Side-chain replacements in a nanobody modelled against an Ignavibacteriota nucleotidyltransferase

A phenylalanine, set in a helix between an arginine and a tyrosine, is the most distinctive residue of the site considered here on a nucleotidyltransferase from Ignavibacteriota. All structures and binding changes below are computed, and none comes from laboratory measurement.

Target: MAEIPDNVKNIIEKLISKLEINQIRIDKAILFGSYAEGKYDEWSDIDLALVSKDFSGSRFYDNLKVLDAALDIDSGISPMTYLPDDFTPDNLFVRDILRKGIQIR

Starting nanobody: QVQLVESGGGLVQAGGSLRLSCTASGRTSSIDEMAWFRQAPGKEREFLATVNFIYDKTYYMDSVKGRFTISRDKGKNTVYLQMDSLKPEDTAVYYCTAAPPSYYDKDYWGQGTQVTVSS

Modelled complex:
Amino acid sequence: MAEIPDNVKNIIEKLISKLEINQIRIDKAILFGSYAEGKYDEWSDIDLALVSKDFSGSRFYDNLKVLDAALDIDSGISPMTYLPDDFTPDNLFVRDILRKGIQIR
Amino acid sequence: QVQLVESGGGLVQAGGSLRLSCTASGRTSSIDEMAWFRQAPGKEREFLATVNFIYDKTYYMDSVKGRFTISRDKGKNTVYLQMDSLKPEDTAVYYCTAAPPSYYDKDYWGQGTQVTVSS
Repeated sequence: MAEIPDNVKNIIEKLISKLEINQIRIDKAILFGSYAEGKYDEWSDIDLALVSKDFSGSRFYDNLKVLDAALDIDSGISPMTYLPDDFTPDNLFVRDILRKGIQIR
Repeated sequence: QVQLVESGGGLVQAGGSLRLSCTASGRTSSIDEMAWFRQAPGKEREFLATVNFIYDKTYYMDSVKGRFTISRDKGKNTVYLQMDSLKPEDTAVYYCTAAPPSYYDKDYWGQGTQVTVSS
């Protein structure tokens, strides 16, 4: 089981707080990729799945809103945004996130 | 794979209009969303507008809202960008992109079409 660096956890919690101040309530936040697998270095992206009923459903628009919120927090966040109905195990990519990811919220 | 081909770029005078087209070919049944970006020389690539095929909704950046209109032809896997009231600041390479239904595959990008707006 990979341990999450404290600074990465803090970055994610700050991002969630900022999104919620902007009225995007985060239902789930799951860290995946190199940080979840313990294969990270100081240059690794923070791959983060975010699930919210308050997202628009546009991947390009919702990812931009998350990146805008992260602007003064960390430029290394790589978001993947989902509506709850799209975040199900029937989707193979989501299934991998659920199996290998580290749930922050 | 999906291939995207942009067309309709060119030279136009300030205040003029252009209509860009982007046609998707290949395994297109899985495209959920298509969007337009642009990149001016020496600048970062800029998101402009998107149409989500699942919810049939469009979204625009404020910089182009009211001047640019994205639309789709559902029968042809084609999206358009109608650009009105063009300014010299709109000079850029315009790129079409498409998102598959999951993040399993990377987004697809076209080669771009040049738009030049003369003063």

Both chains are numbered sequentially, without an antibody numbering scheme. Each mutant is made from, and compared with, the incumbent, the best design up to that point. The first incumbent is the starting nanobody, which the model cannot place reliably on the target.

(1) Y103N exchanges a CDR3 tyrosine, whose contacts are unknown, for a small amide. Our model estimates that this diminishes binding, and the incumbent stays. The mutant cannot be placed reliably either, so no contact explains the decline.

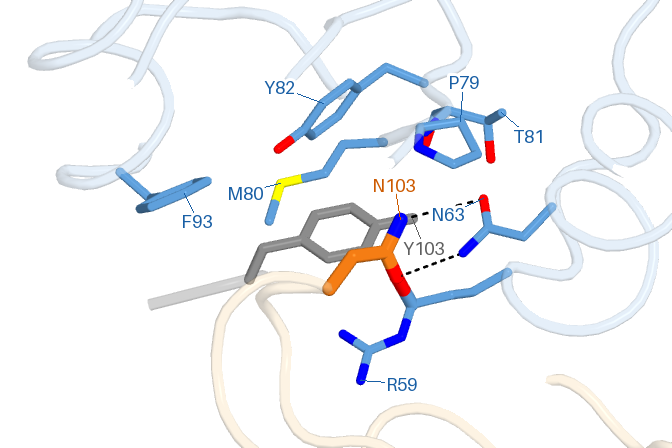
Binder replacement Y103N near target R59, M80, Y82 and F93, with the old side chain gray, the new one orange and target residues blue, as in all close-ups. Each close-up shows one of several predicted models, with close polar atoms joined by dashes; the discussion ignores those that don't recur across predictions.

(2) Y55W in CDR2 and Y104I in CDR3 replace two tyrosines that have no established partners. The pair probably impairs binding and is dropped. The mutant's position remains uncertain, and neither the larger ring nor the branched chain can be singled out.

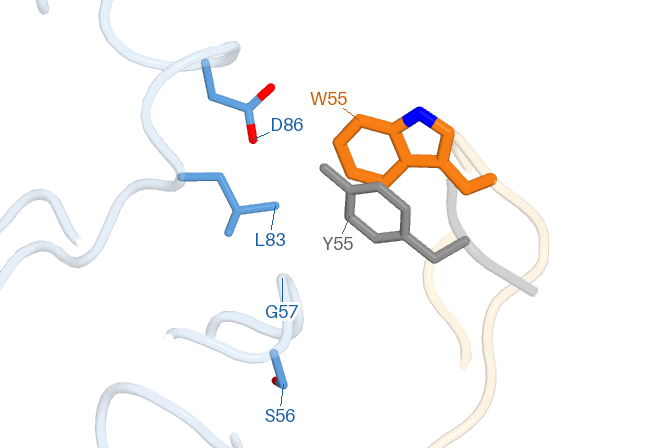
Binder Y55W near target S56, G57, L83 and D86.

(3) Y103P puts a backbone-constraining proline in place of the same unplaced CDR3 tyrosine as in mutant 1. One would expect it to bind about as tightly as the incumbent, which is retained. There is still no dependable complex to show why proline is tolerated where asparagine is not.

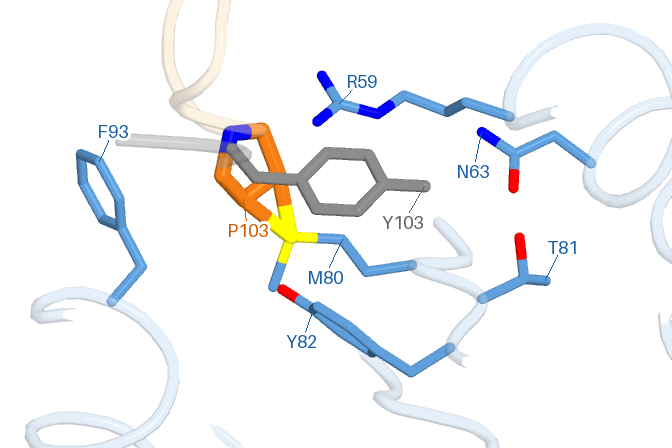
Binder Y103P near target R59, M80, Y82 and F93.

(4) N52V and Y59L make two CDR2 positions aliphatic, and neither original residue has a known contact. The model estimates that the pair boosts binding greatly, and this mutant becomes the incumbent. A defined complex now emerges, with binder V52 against target S58 and binder L59 against target Y61. Compact nonpolar side chains may let CDR2 settle on this stretch, although the two contributions are not separated.

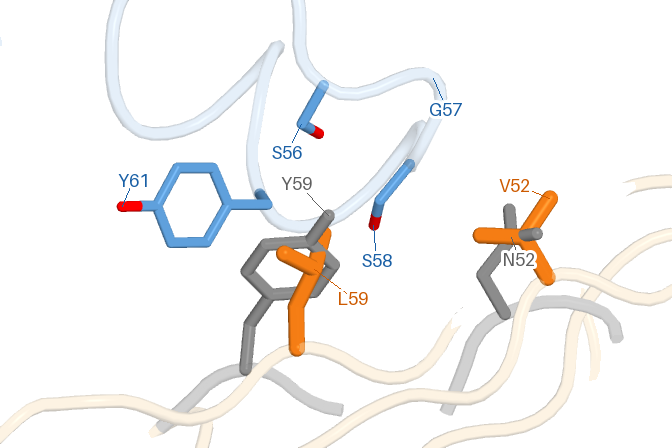
Binder N52V and Y59L with target S56, G57, S58 and Y61.

(5) P101G and Y104H alter CDR3, where the proline's backbone hydrogen-bonds to target R59 and the tyrosine rests on target F93. Together they probably make little difference to binding, and neither is kept. Binder G101 only grazes target N91, while H104 still meets F93, suggesting that another ring can serve there.

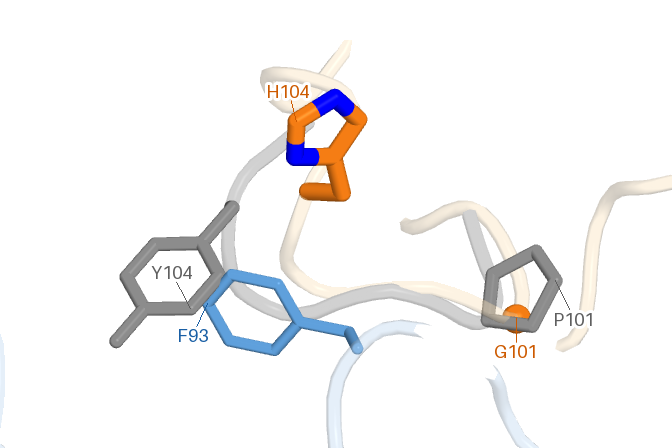
Binder P101G and Y104H with target F93.

(6) Y55L and L59F both fall in CDR2. Binder Y55 lies against target L83 and D86 and hydrogen-bonds to the latter, while binder L59 touches target Y61. One would expect this mutant to bind far more weakly than the incumbent, and it is discarded. The model can no longer place it reliably. Loss of the tyrosine hydroxyl, added bulk at binder position 59, or both could be responsible.

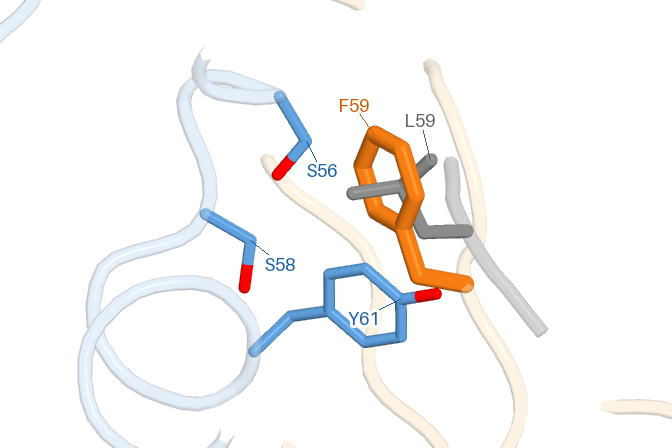
Binder L59F near target S56, S58 and Y61.

(7) D107T replaces a CDR3 aspartate that forms a salt bridge with target R59 and lies against target F60. Our model estimates that it strengthens binding, making this the new incumbent. Binder T107 gives up the salt bridge but keeps the F60 contact. A neutral, methyl-bearing side chain plausibly suits that ring better than a carboxylate, which is costly to strip of water.

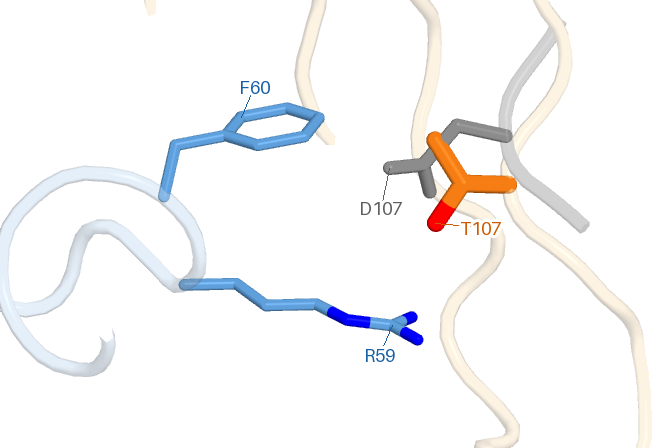
Binder D107T with target R59 and F60.

(8) Y55R and Y103L remove two tyrosines. In CDR2, Y55 touches target L83 and hydrogen-bonds to target D86; in CDR3, Y103 spreads across target R59, M80, Y82 and F93. The combination probably impairs binding and is not adopted. Binder R55 forms a salt bridge with D86 but leaves L83, and L103 reaches only M80 and F93. The new charge pair apparently fails to offset the lost packing.

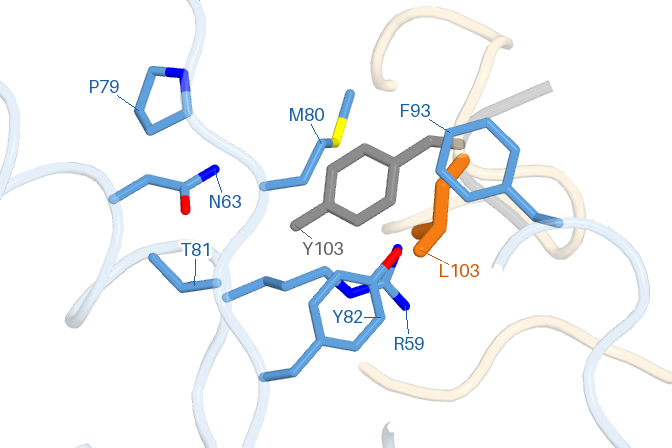
Binder Y103L near target R59, M80, Y82 and F93.

(9) Y104F removes the hydroxyl from a CDR3 tyrosine that rests on target F93 and hydrogen-bonds to target D96. One would expect roughly the same affinity as the incumbent's, so the tyrosine stays. Binder F104 contacts target M80 and F93, while binder Y103 gains a hydrogen bond to target T81 and the S102 backbone gains one to target R59. The D96 bond seems dispensable, perhaps because these contacts compensate.

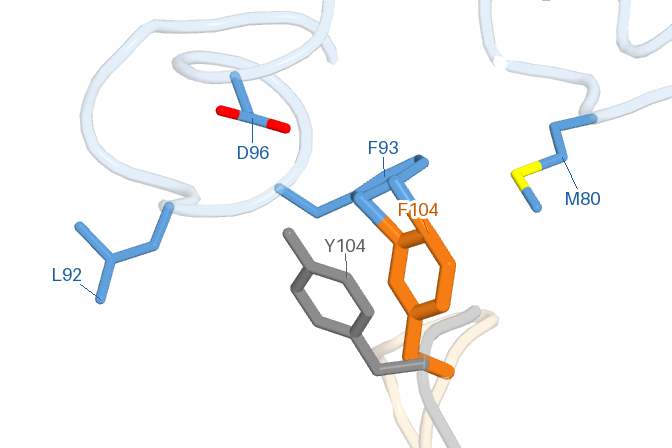
Binder Y104F with target M80, L92, F93 and D96.

(10) E33Y in CDR1 is paired with T107E in CDR3. Binder E33 lies against target S58 and F60 and hydrogen-bonds to S58 and the backbone of target R59; binder T107 touches F60. The model estimates a large loss of binding, and the incumbent stands. No reliable complex remains. Tyrosine may be unable to reproduce the glutamate's hydrogen bonds, and E107 restores a charge where neutrality appears preferable, but their effects are not separated.

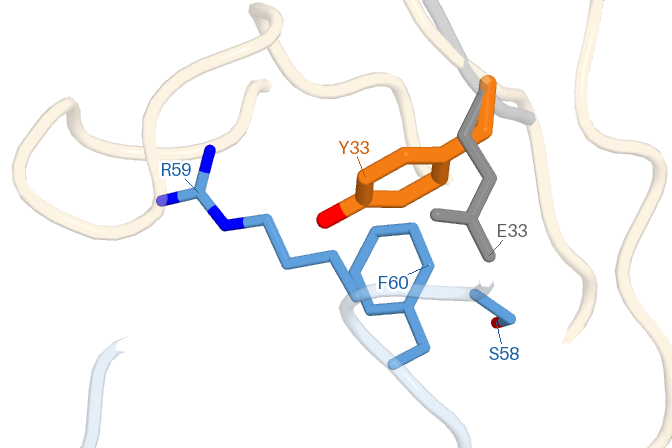
Binder E33Y near target S58, R59 and F60.

(11) V52L and Y55V change CDR2, where the valine sits against target G57 and S58 and the tyrosine engages target L83 and D86. This pair probably weakens binding and is set aside. Binder L52 keeps the valine's partners, but V55 makes no lasting contact. Hydrogen bonds from binder K57 to the target S56 backbone and from binder Y104 to target D96 also disappear. Valine seems too short for position 55, though the larger leucine may also shift the loop.

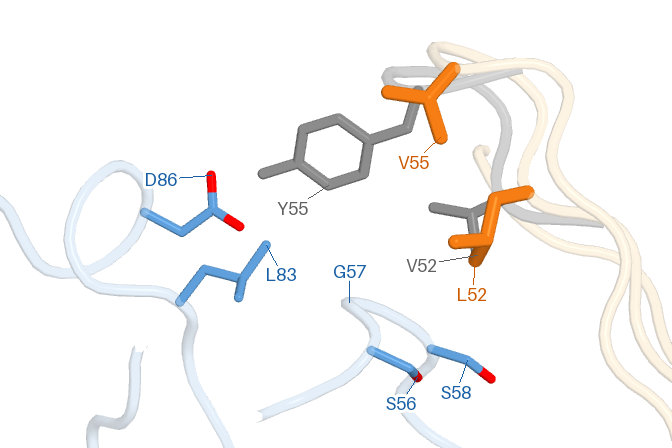
Binder V52L and Y55V near target G57, S58, L83 and D86.

(12) V52N restores the original CDR2 asparagine in place of the valine lying on target G57 and S58. Y103F accompanies it, removing the hydroxyl from the CDR3 ring that covers target R59, M80, Y82 and F93. One would expect much weaker binding than the incumbent's, and both are rejected. The model again finds no dependable placement. This fits a role for V52 in mutant 4, but Y103F may contribute too.

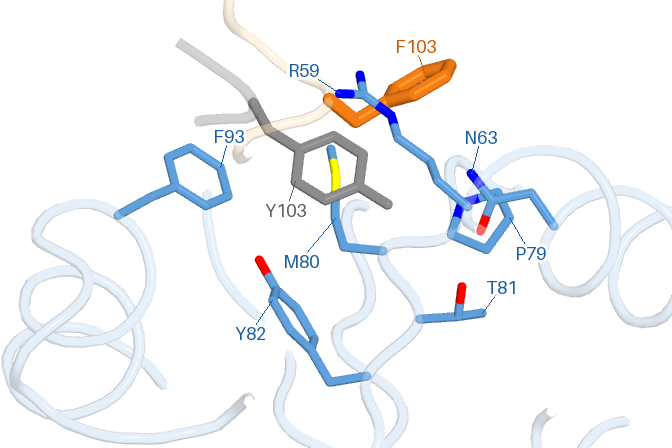
Binder Y103F near target R59, M80, Y82 and F93.

(13) T97R and P101R introduce two arginines into CDR3, where the threonine touches target F60 and the proline merely brushes target N91. Our model estimates that they enhance binding, and both pass into a new incumbent. Binder R97 keeps the F60 contact and R101 forms a salt bridge with target D86, while binder T107 leaves F60. Arginine's reach may help at either position, through charge pairing or by laying a long side chain against the ring.

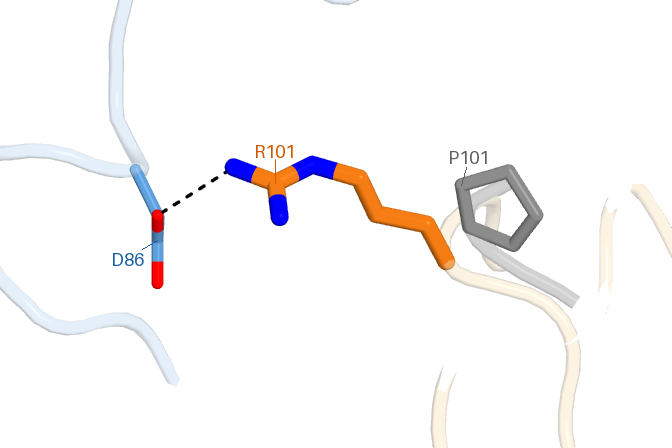
Binder P101R with target D86.

(14) L59F enlarges the CDR2 leucine lying on target S56 and Y61, and R97G removes the CDR3 side chain lying on target F60. Binding is probably impaired, so the incumbent is unchanged. Binder F59 adds a contact with target S58, but binder K57 loses its bond to the target S56 backbone. G97 scarcely reaches F60, which binder T107 and W109 now touch. They may substitute poorly for the arginine, or the phenylalanine may crowd CDR2.

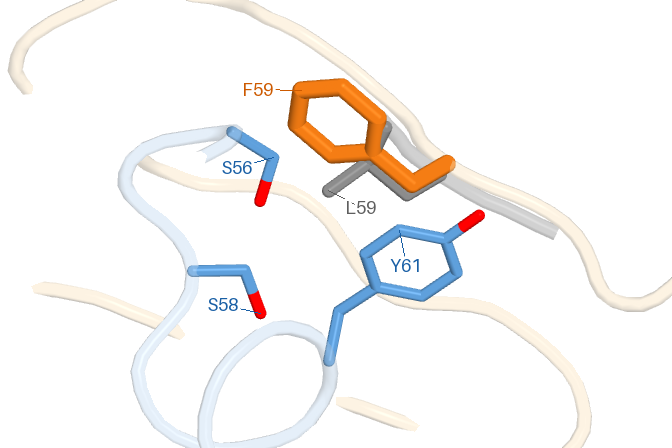
Binder L59F with target S56, S58 and Y61.

(15) Y103K and D105Y both lie in CDR3. Binder Y103 covers target R59, M80, Y82 and F93 and hydrogen-bonds to the target T81 backbone, whereas binder D105 hardly meets R59. One would expect about the same affinity as the incumbent's, and neither is carried forward. Binder K103 lies along R59, T81 and Y82 and keeps the backbone bond. The Y105 backbone bonds to R59 as that of binder P100 lets go; binder T107 regains target F60, and Y104 loses target D96. These exchanges appear to cancel.

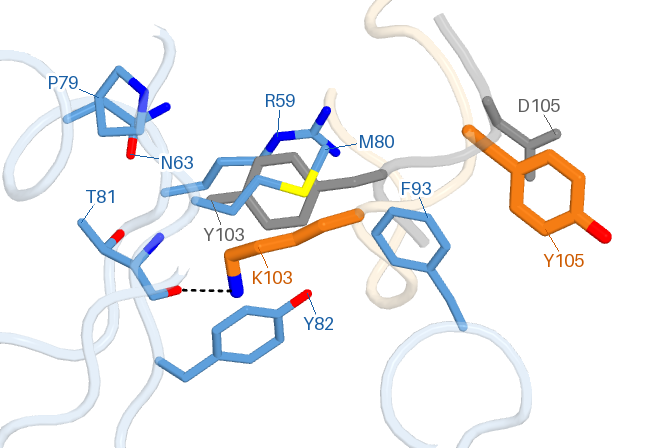
Binder Y103K and D105Y near target R59, T81, Y82 and F93.

(16) P100I and S102Q replace a CDR3 proline whose backbone hydrogen-bonds to target R59 and a serine that only skims target R59 and F93. The model estimates that the pair improves binding, and it becomes the incumbent. Binder I100 preserves the backbone bond, the backbones of Q102 and R101 bond to target N91, and binder D32 gains a salt bridge with R59. Binder Y103 trades its packing on R59 and target M80, and its bond to target T81, for a backbone bond to R59. Since the new bonds largely involve backbone, the gain may reflect a reshaped loop, with neither replacement isolated as the cause.

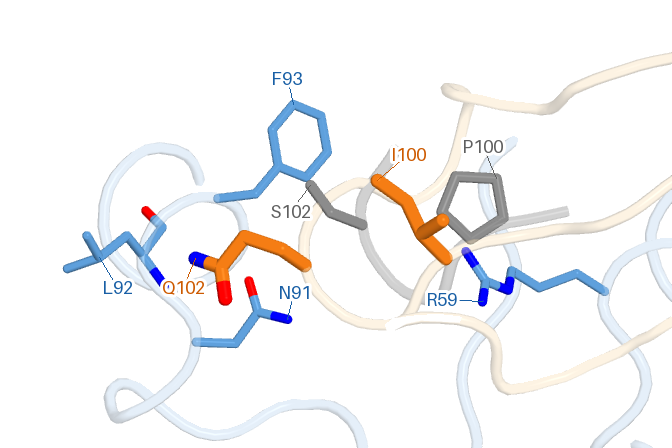
Binder P100I and S102Q with target R59, N91, L92 and F93.

The best design overall is mutant 16, which carries N52V, Y59L, T97R, P100I, P101R, S102Q and D107T. It is predicted to bind far better than the starting nanobody, through a confidently modelled interface.

Final nanobody: QVQLVESGGGLVQAGGSLRLSCTASGRTSSIDEMAWFRQAPGKEREFLATVVFIYDKTLYMDSVKGRFTISRDKGKNTVYLQMDSLKPEDTAVYYCRAAIRQYYDKTYWGQGTQVTVSS

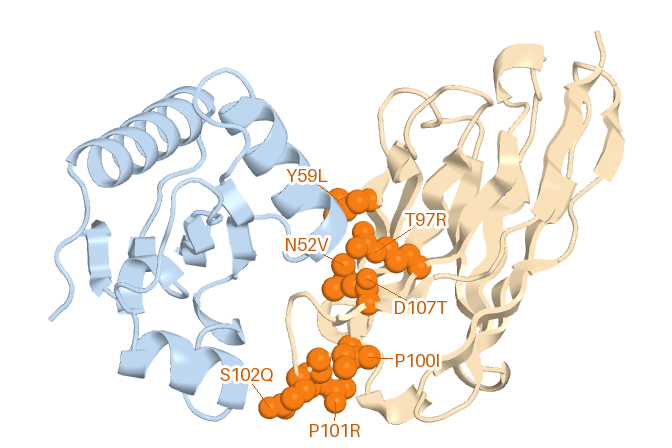
The whole final complex, with the target pale blue, the binder pale orange and side chains that differ from the start as orange spheres.

The predictions favor a binder that surrounds target F60, here with E33, A35, F37, F47, R97, A99 and T107. Threonine is preferred to aspartate at binder position 107, and a long side chain appears useful at 97. Framework residues F47 and M61 extend the nonpolar cover over target Y61 and L64. Target R59 calls for polar partners: a salt bridge from binder D32, a bond to its backbone from E33, and backbone bonds from CDR3, which also engages target N91.

In CDR2, the favored designs place compact aliphatic residues, V52 and L59, along target S56 to Y61. They retain binder Y55, which both packs against target L83 and hydrogen-bonds to target D86; every mutant that replaces it is predicted to bind more weakly, though each carries a second change. In CDR3, a broad side chain suits the patch around target M80, T81, Y82 and F93. Binder Y103 supplies it in earlier designs, and Y104 in the final one, where it also hydrogen-bonds to target N63 and T81.

The predictions argue against an acid at binder position 107 and, less firmly because the replacements come in pairs, against asparagine at 52, phenylalanine at 59, glycine at 97 and the loss of E33 or Y55. They give no reason to keep or add a salt bridge at the expense of good packing.